# A nanobody against a CHCH domain-containing protein

The target is a CHCH domain-containing protein from Chlamydomonadales.

Target sequence: MTSNVRVPYSHELYAMSRHIVFRAEKEHKAAVECKGKHDWPEDCKPESEALVRATNKLYKEIMEKSPNEFKEYAQCLDWYGLRFSRCRDKQAAFEKAFPIVDSKK

Starting nanobody, numbered sequentially: QWQLVESGGGLVQAGGSLRLSCTASGFTGTPDLYGWYRQTAGNEREWVAFILSSGFTGYADSVKGRFTISRDNAKNTVYLQMNSLKPEDTAVYYCAAVNFESPGSPETLDYWGQGTPVTVSS

Folding the sequences together gives this model.
């Protein structure tokens, strides 16, 4: 049994936020749609849990395929207070190493 | 035109609570991300919390456990519930929003409002 990576830090979740929206699009849209129809978090628990699972899978893939680029981008965001504009070179390197849209197969 | 209007700031005693609101207008859809930032005199704006349209959230260590961000997508509104307020929380609070639009477009935290001042007295 492979050990799971830890829960992402906030700045790591922020760094992969575009990947969540586009690569986990199905789960993301389902969660957004459910939350638009209901007032209580527990009403959308299945959709939220599916998105958490998809996000954790994506985080593992990022850490396997592009750990250095992701780490550098996430650390840049942490240093500059989550400001995208201060980290464009690191963002470009990360998104080249792990594209926003899966180009494949 | 994109506009963000913050409200709910004011003067409160330490240990008290405030609820900030920020309503986005001029959007044709729902922002993918809202953020709350704050600024004290002489300092750069620092991030406080963010929320994705899906409900994922993040908090700065200095506010974790005391502040809660939430959003109402139907109203294009983001909230910041601030509990157990400390004098160090005194700042002007700004909301920001971004729509990721497409995979190829770089993002900025655009559409800053005028800010809402919060003063926490000891």
């Amino acid at each position: 049994m492979t050990s799971n990576v830890r829960v992402p830090y906030s700045h790591e979740l922020y760094a992969m936020s575009r990947h969540i929206v586009f690569r986990a699009e199905k789960e993301h849209k389902a969660a957004v749609e459910c939350k638009g129809k209901h007032d209580w978090p527990e009403d959308c628990k299945p959709e939220s849990e599916a998105l958490v699972r998809a996000t954790n899978k994506l985080y593992k893939e990022i850490m396997e395929k592009s750990p250095n680029e992701f780490k550098e981008y996430a650390q840049c965001l942490d240093w500059y207070g989550l400001r995208f504009s201060r980290c464009r070179d690191k963002q470009a390197a990360f998104e080249k190493a792990f594209p926003i849209v899966d180009s494949k197969k | 035109q994109w506009q963000l209007v913050e409200s709910g700031g004011g003067l409160v005693q330490a240990g008290g609570s405030l609820r900030l609101s920020c309503t986005a207008s001029g959007f044709t859809g729902t922002p993918d991300l809202y953020g709350w930032y704050r600024q004290t005199a002489g300092n750069e704006r620092e991030w406080v919390a963010f929320i994705l349209s899906s409900g994922f959230t993040g908090y700065a260590d200095s506010v974790k456990g005391r502040f809660t961000i939430s959003r109402d997508n139907a109203k294009n509104t983001v909230y910041l519930q601030m509990n157990s307020l400390k004098p160090e929380d005194t700042a002007v609070y700004y909301c920001a929003a971004v729509n990721f639009e497409s995979p190829g477009s770089p993002e900025t935290l655009d559409y800053w409002g005028q800010g809402t001042p919060v003063t926490v007295s000891s």

All structures are computed rather than measured, as is every verdict on whether a change strengthens, weakens or preserves binding.

## CDR3 and its neighbouring loops

Q: Is binding gained or reduced with S54Q+P103Y?

A: Reduced, by prediction. Binder Gln54 adds a hydrogen bond to target His28 and reaches Leu51. Binder Tyr103 leaves proline's hydrophobic patch, target Phe22, Ile100 and Val101, for Arg18, Tyr73, Phe84 and Gln91. Two backbone hydrogen bonds to target Arg18 disappear, and these losses may outweigh the gains. The starting design remains the baseline.

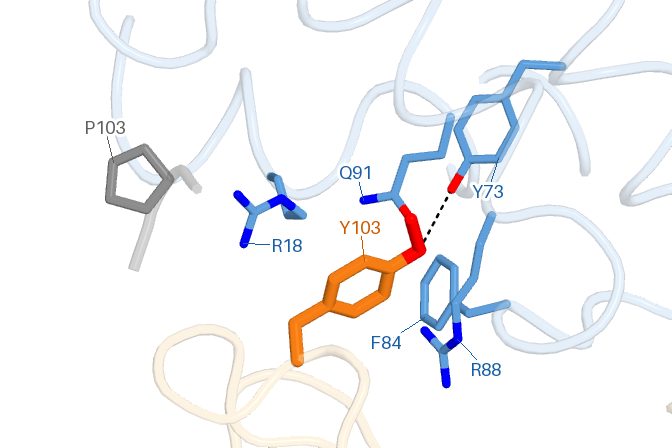
P103Y near target Arg18, Tyr73, Phe84 and Gln91, with the old binder overlaid on the new pose (old side chain gray, new orange, target blue). The close-ups each come from a single predicted structure, whose polar contacts are dashed; a bond that most other predictions lack is treated as absent in the text.

Q: Does binding go down after L33I+T108I?

A: No, predicted binding goes up, and this becomes the baseline. Binder Ile33 keeps target Tyr14 and adds Phe84. Binder Thr108 only grazes target Arg88, whereas Ile108 rests against Arg18, Phe84 and Gln91 and bonds to Arg88 through its backbone, taking over several contacts from binder Glu107. Either isoleucine may help by covering target Phe84.

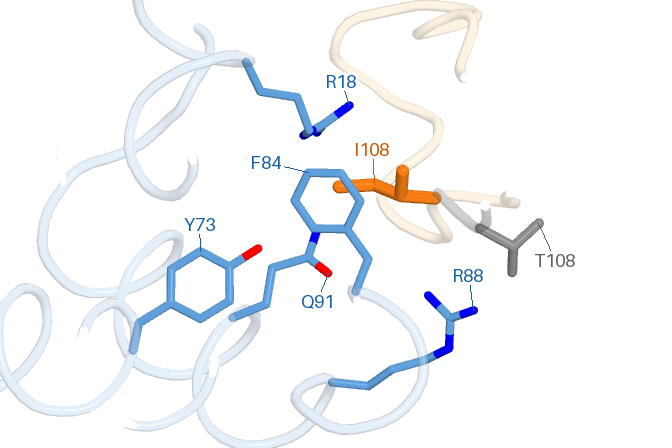
T108I beside target Arg18, Phe84, Arg88 and Gln91.

Q: Would the V98R+I108A variant lose grip on the target?

A: Yes, its modelled grip loosens greatly. Binder Arg98 keeps valine's contact with target Phe84 and adds Tyr14, but binder Ala108 hardly reaches Phe84. The pose shifts, and binder Ile33 and Phe100 leave that ring too. Lost bulk or a charge in this hydrophobic cluster could be responsible.

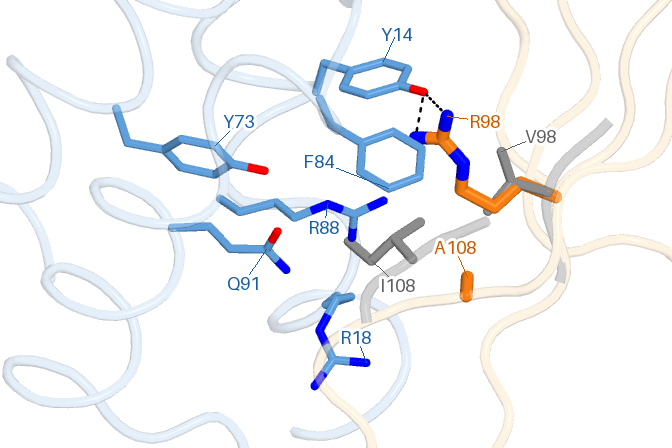
V98R+I108A among target Tyr14, Arg18, Phe84 and Gln91.

Q: Is the nanobody a worse binder than the baseline after F100M+P103D?

A: Yes, it is predicted to bind far worse, and no reliable complex emerges. In the baseline, binder Phe100 contacts target Ser17, Arg18, Val21, Phe22 and Phe84, while binder Pro103 covers the Phe22 patch. Methionine may fill the ring's space poorly, and aspartate probably dislikes such nonpolar surroundings.

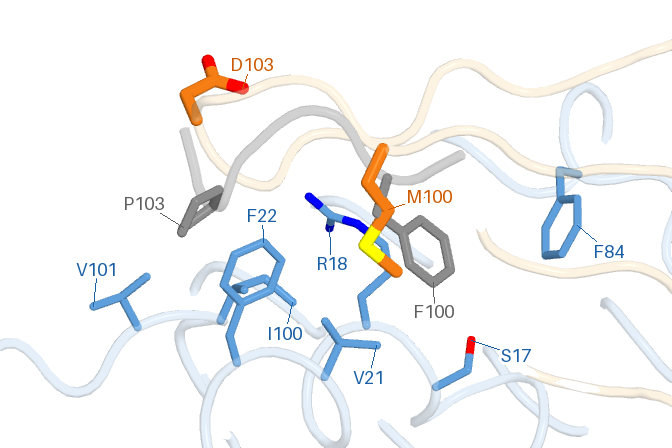
F100M+P103D with target Arg18, Val21, Phe22, Phe84 and Ile100.

## CDR2 and the surface around target Leu13

Q: What is the expected outcome of F56W+P103L?

A: Probably much diminished binding. The variant cannot be placed with confidence. The binder's original Phe56 nestles among target Leu13, Leu51, Val52 and Thr55, where tryptophan may be too large. Replacing binder Pro103 could also relax the loop over target Phe22.

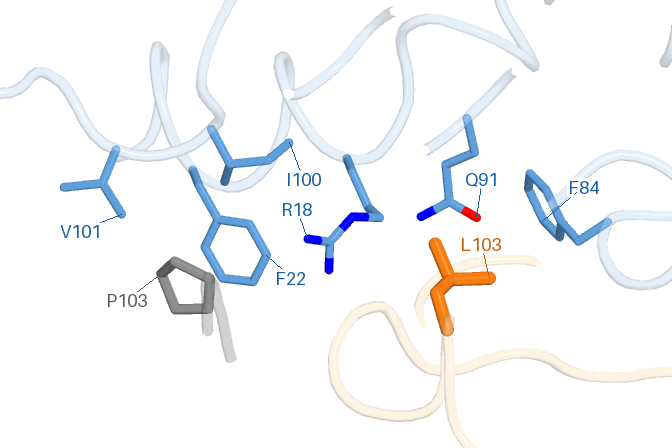
P103L overlaid on the earlier pose, near target Arg18, Phe22, Ile100 and Val101.

Q: Is binding gained or reduced with F56L+V98T?

A: Neither; predicted binding is about level, so the baseline stays. Binder Leu56 keeps target Leu13 and trades Leu51, Val52 and Thr55 for Ile20. Binder Thr98 meets target Phe84 as valine does. Leucine's hydrophobicity and threonine's valine-like shape seem sufficient.

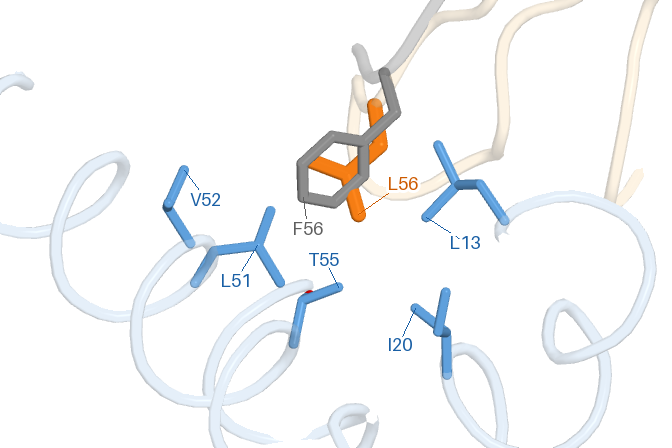
F56L among target Leu13, Ile20, Leu51, Val52 and Thr55.

Q: Does binding fall after T57W+S102M?

A: No, computed binding stays roughly level, and neither change is kept. Binder residue 57 only brushes target Leu13 either way. Binder Met102 loses serine's backbone hydrogen bond to target Arg18 and skims Arg18 and Phe22. The added bulk apparently finds little to hold.

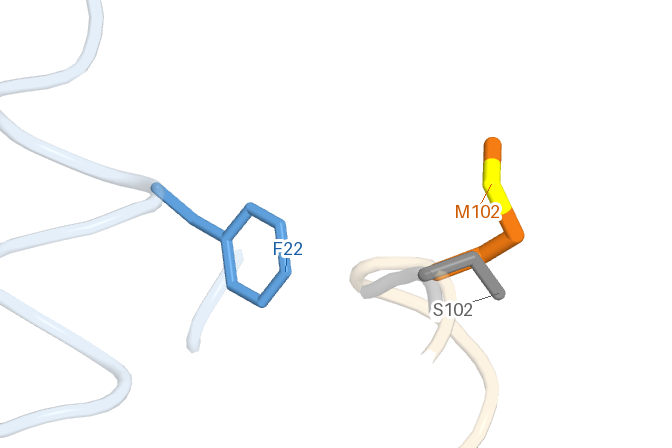
S102M beside target Phe22.

Q: Would F56Y+P106L loosen the binder's grip?

A: Yes, the predicted grip loosens sharply, leaving no trustworthy pose. Binder Tyr56 could push a hydroxyl into the largely nonpolar site by target Leu13. Binder Pro106 may also shape the turn that lets its backbone bond to target Gln91.

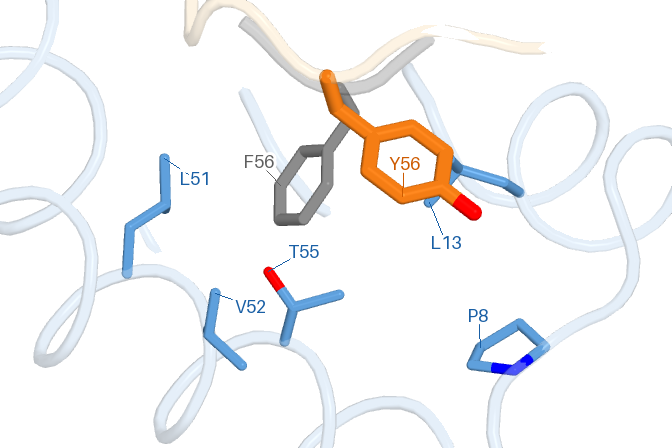
F56Y overlaid on the earlier pose, near target Leu13, Leu51, Val52 and Thr55.

Q: Does F56V+Y59H bind worse than the baseline?

A: Yes, far worse in the model. Binder Val56 scarcely reaches target Leu13 and Leu51, binder His59 loses tyrosine's faint contact with target Ser10, and binder Leu52 leaves target Ser17. Valine is plausibly too short to replace the ring, though its effect is not isolated.

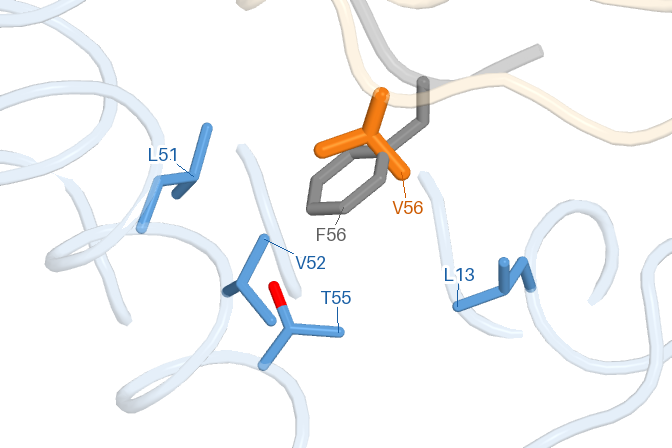
F56V facing target Leu13, Leu51, Val52 and Thr55.

Q: What is expected of L52N+G55D?

A: Probably much weaker binding, with no dependable structure to explain it. In the baseline, binder Leu52 lies against target Ser17, and binder Gly55 grazes target Lys35. Asparagine sacrifices nonpolar surface, while aspartate may strain a turn that suits glycine.

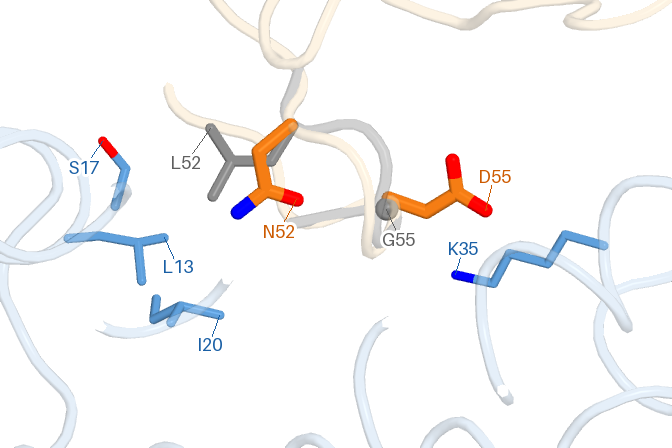
L52N+G55D overlaid on the earlier pose, with target Leu13, Ser17, Ile20 and Lys35.

## CDR1 and the edges of the interface

Q: Is binding gained or reduced with I33N+G58N?

A: Greatly reduced, by prediction. Binder Asn33 exchanges isoleucine's packing against target Tyr14 and Phe84 for glancing contacts with Ser10, Tyr14 and Leu82. Binder residue 58 now brushes target Asp78 and Trp79 instead of Ser10, and two backbone bonds to target Arg18 vanish. A polar side chain probably fits poorly between the two aromatic rings.

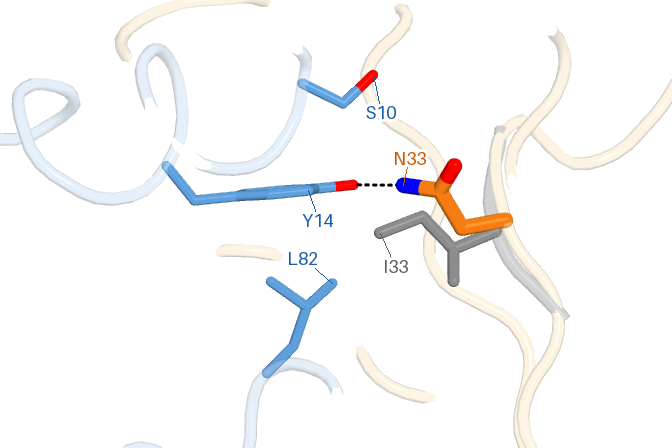
I33N near target Ser10, Tyr14 and Leu82, with the old binder overlaid on the new pose.

Q: Does binding drop after S54V+P103M?

A: No, modelled binding holds about steady, and the baseline stands. Binder Val54 keeps target Leu51 and adds His28. Binder Met103 loses proline's backbone bond to target Arg18 but still covers Phe22, Ile100 and Val101, which suggests that this bond is dispensable.

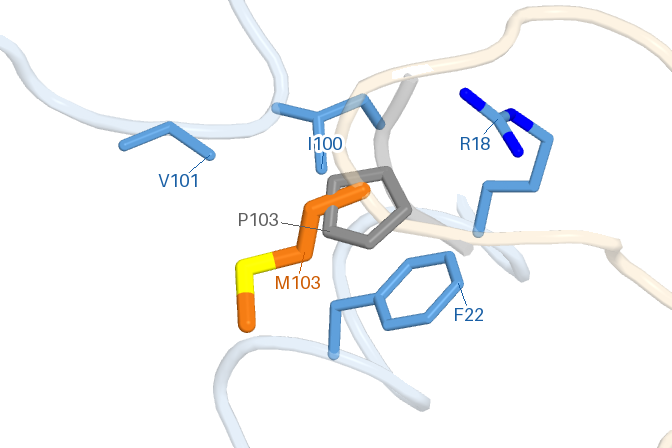
P103M beside target Arg18, Phe22, Ile100 and Val101.

Q: Would the S53T+D110E variant lose grip?

A: No, its predicted grip tightens, and it becomes the baseline. Binder Asp110 hardly meets target Phe84, whereas Glu110 lies against it and hydrogen-bonds to the backbone of Phe84 and Ser85. Binder Thr53 loses serine's bond to target His28, but binder Ser54 gains one, and binder Leu52 and Phe56 reach target Ile20. Glutamate's extra length, the CDR2 adjustment or both may outweigh two lost backbone bonds to target Arg18.

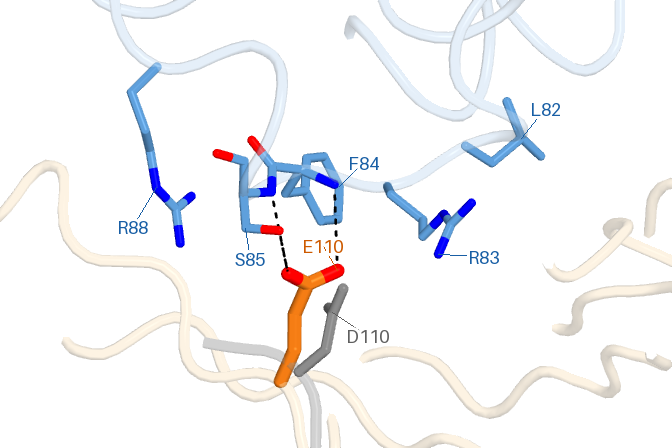
D110E near target Arg83, Phe84, Ser85 and Arg88.

## The CDR loops along the target helices

Q: Is F56L+S105T a worse binder than the baseline?

A: No, it is predicted to bind about the same, and it is not carried forward. Binder Leu56 retains target Leu13, Ile20 and Leu51, apparently enough to do without Val52 and Thr55. Binder Thr105 preserves serine's hydrogen bond to target Arg18, which involves the backbone.

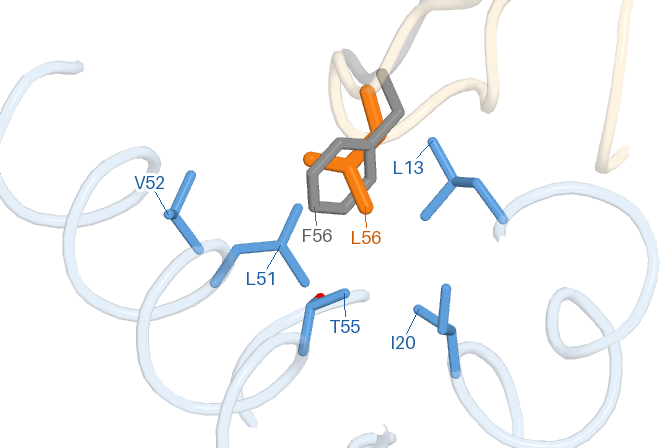
F56L with target Leu13, Ile20, Leu51, Val52 and Thr55.

Q: What is the expected outcome of T53L+S54G?

A: Probably unchanged binding, so the baseline stays. Binder Leu53 settles against target His28 and Val32, which threonine only skims. Binder Gly54 swaps serine's bond to target His28 for a backbone bond to Lys35, while binder Asn73 lets go of that lysine. Gains and losses seem to cancel.

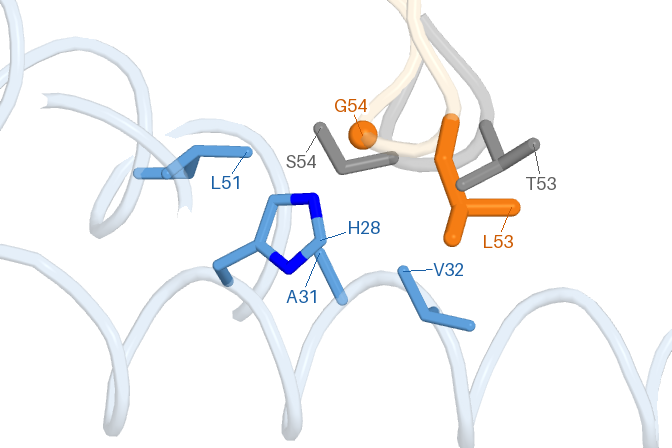
T53L+S54G near target His28, Ala31, Val32 and Leu51.

Q: Is binding gained or reduced with I33S+F56T?

A: Severely reduced in the prediction, with no convincing pose. Both changes put small polar residues at hydrophobic contacts, probably undoing the packing of binder residue 33 against target Tyr14 and Phe84, of residue 56 around target Leu13, or both.

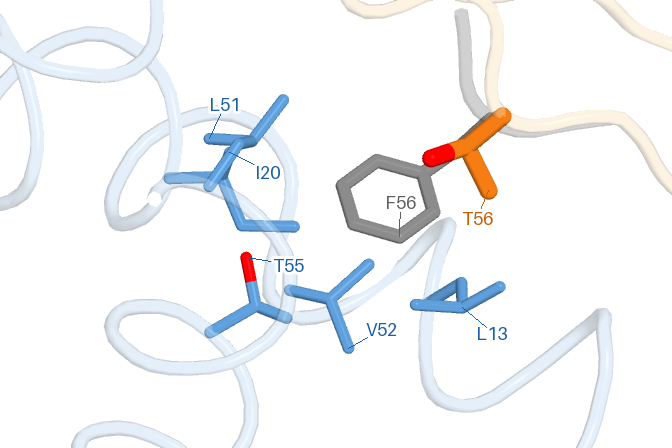
F56T overlaid on the earlier pose, among target Leu13, Ile20, Leu51 and Val52.

Q: Does binding go down after F100D+P103A?

A: Yes, computed binding falls steeply. Binder Asp100 forms a salt bridge with target Arg18 but forfeits the ring's contacts with Ser17, Val21, Phe22 and Phe84. Binder Ala103 keeps target Phe22 and adds Ile100, so the missing ring is the likelier cause.

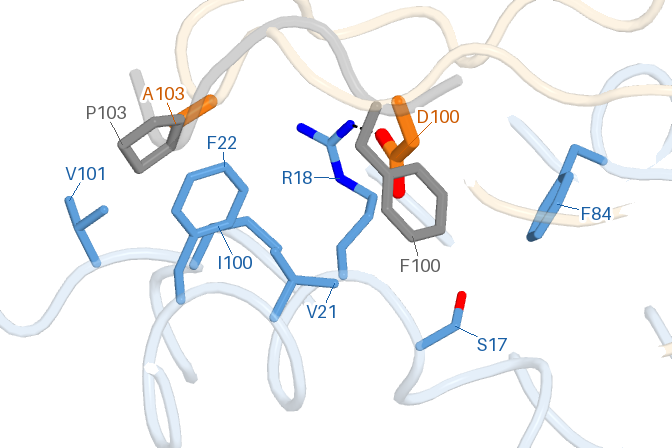
F100D+P103A with target Arg18, Val21, Phe22, Phe84 and Ile100.

## The whole interface

The best design carries L33I+S53T+T108I+D110E and is predicted to bind far better than the starting nanobody.

Final sequence: QWQLVESGGGLVQAGGSLRLSCTASGFTGTPDIYGWYRQTAGNEREWVAFILTSGFTGYADSVKGRFTISRDNAKNTVYLQMNSLKPEDTAVYYCAAVNFESPGSPEILEYWGQGTPVTVSS

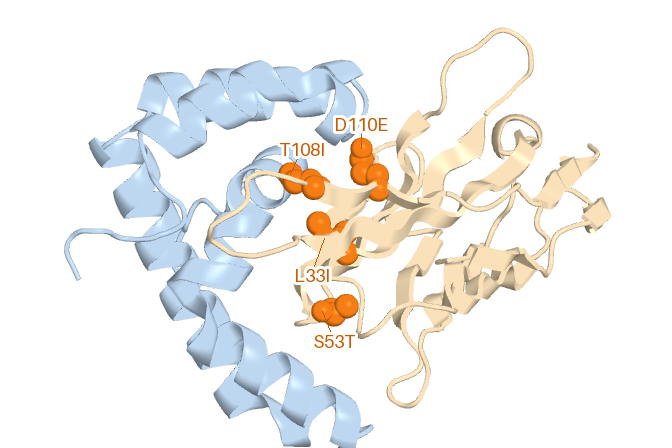
The final complex, target pale blue and binder pale orange, with changed side chains as orange spheres.

The predictions favor hydrophobic cover around target Phe84, supplied by binder Ile33, Val98, Phe100 and Ile108, with Glu110 long enough to reach the nearby target backbone. Binder Phe100 also spans target Val21 and Phe22, while binder Trp47 and Phe50 cover target Ser10 and Leu82. At binder position 56, phenylalanine or leucine suits the site lined by target Leu13, Ile20 and Leu51.

Binder positions 53, 54, 57 and 102 appear more forgiving, and 103 accepts methionine. The predictions discourage polar replacements at 33 and 52, arginine at 98, losing the ring at 100, alanine at 108, and short side chains or larger aromatics at 56. Because every variant pairs two changes, these preferences for single positions remain inferences.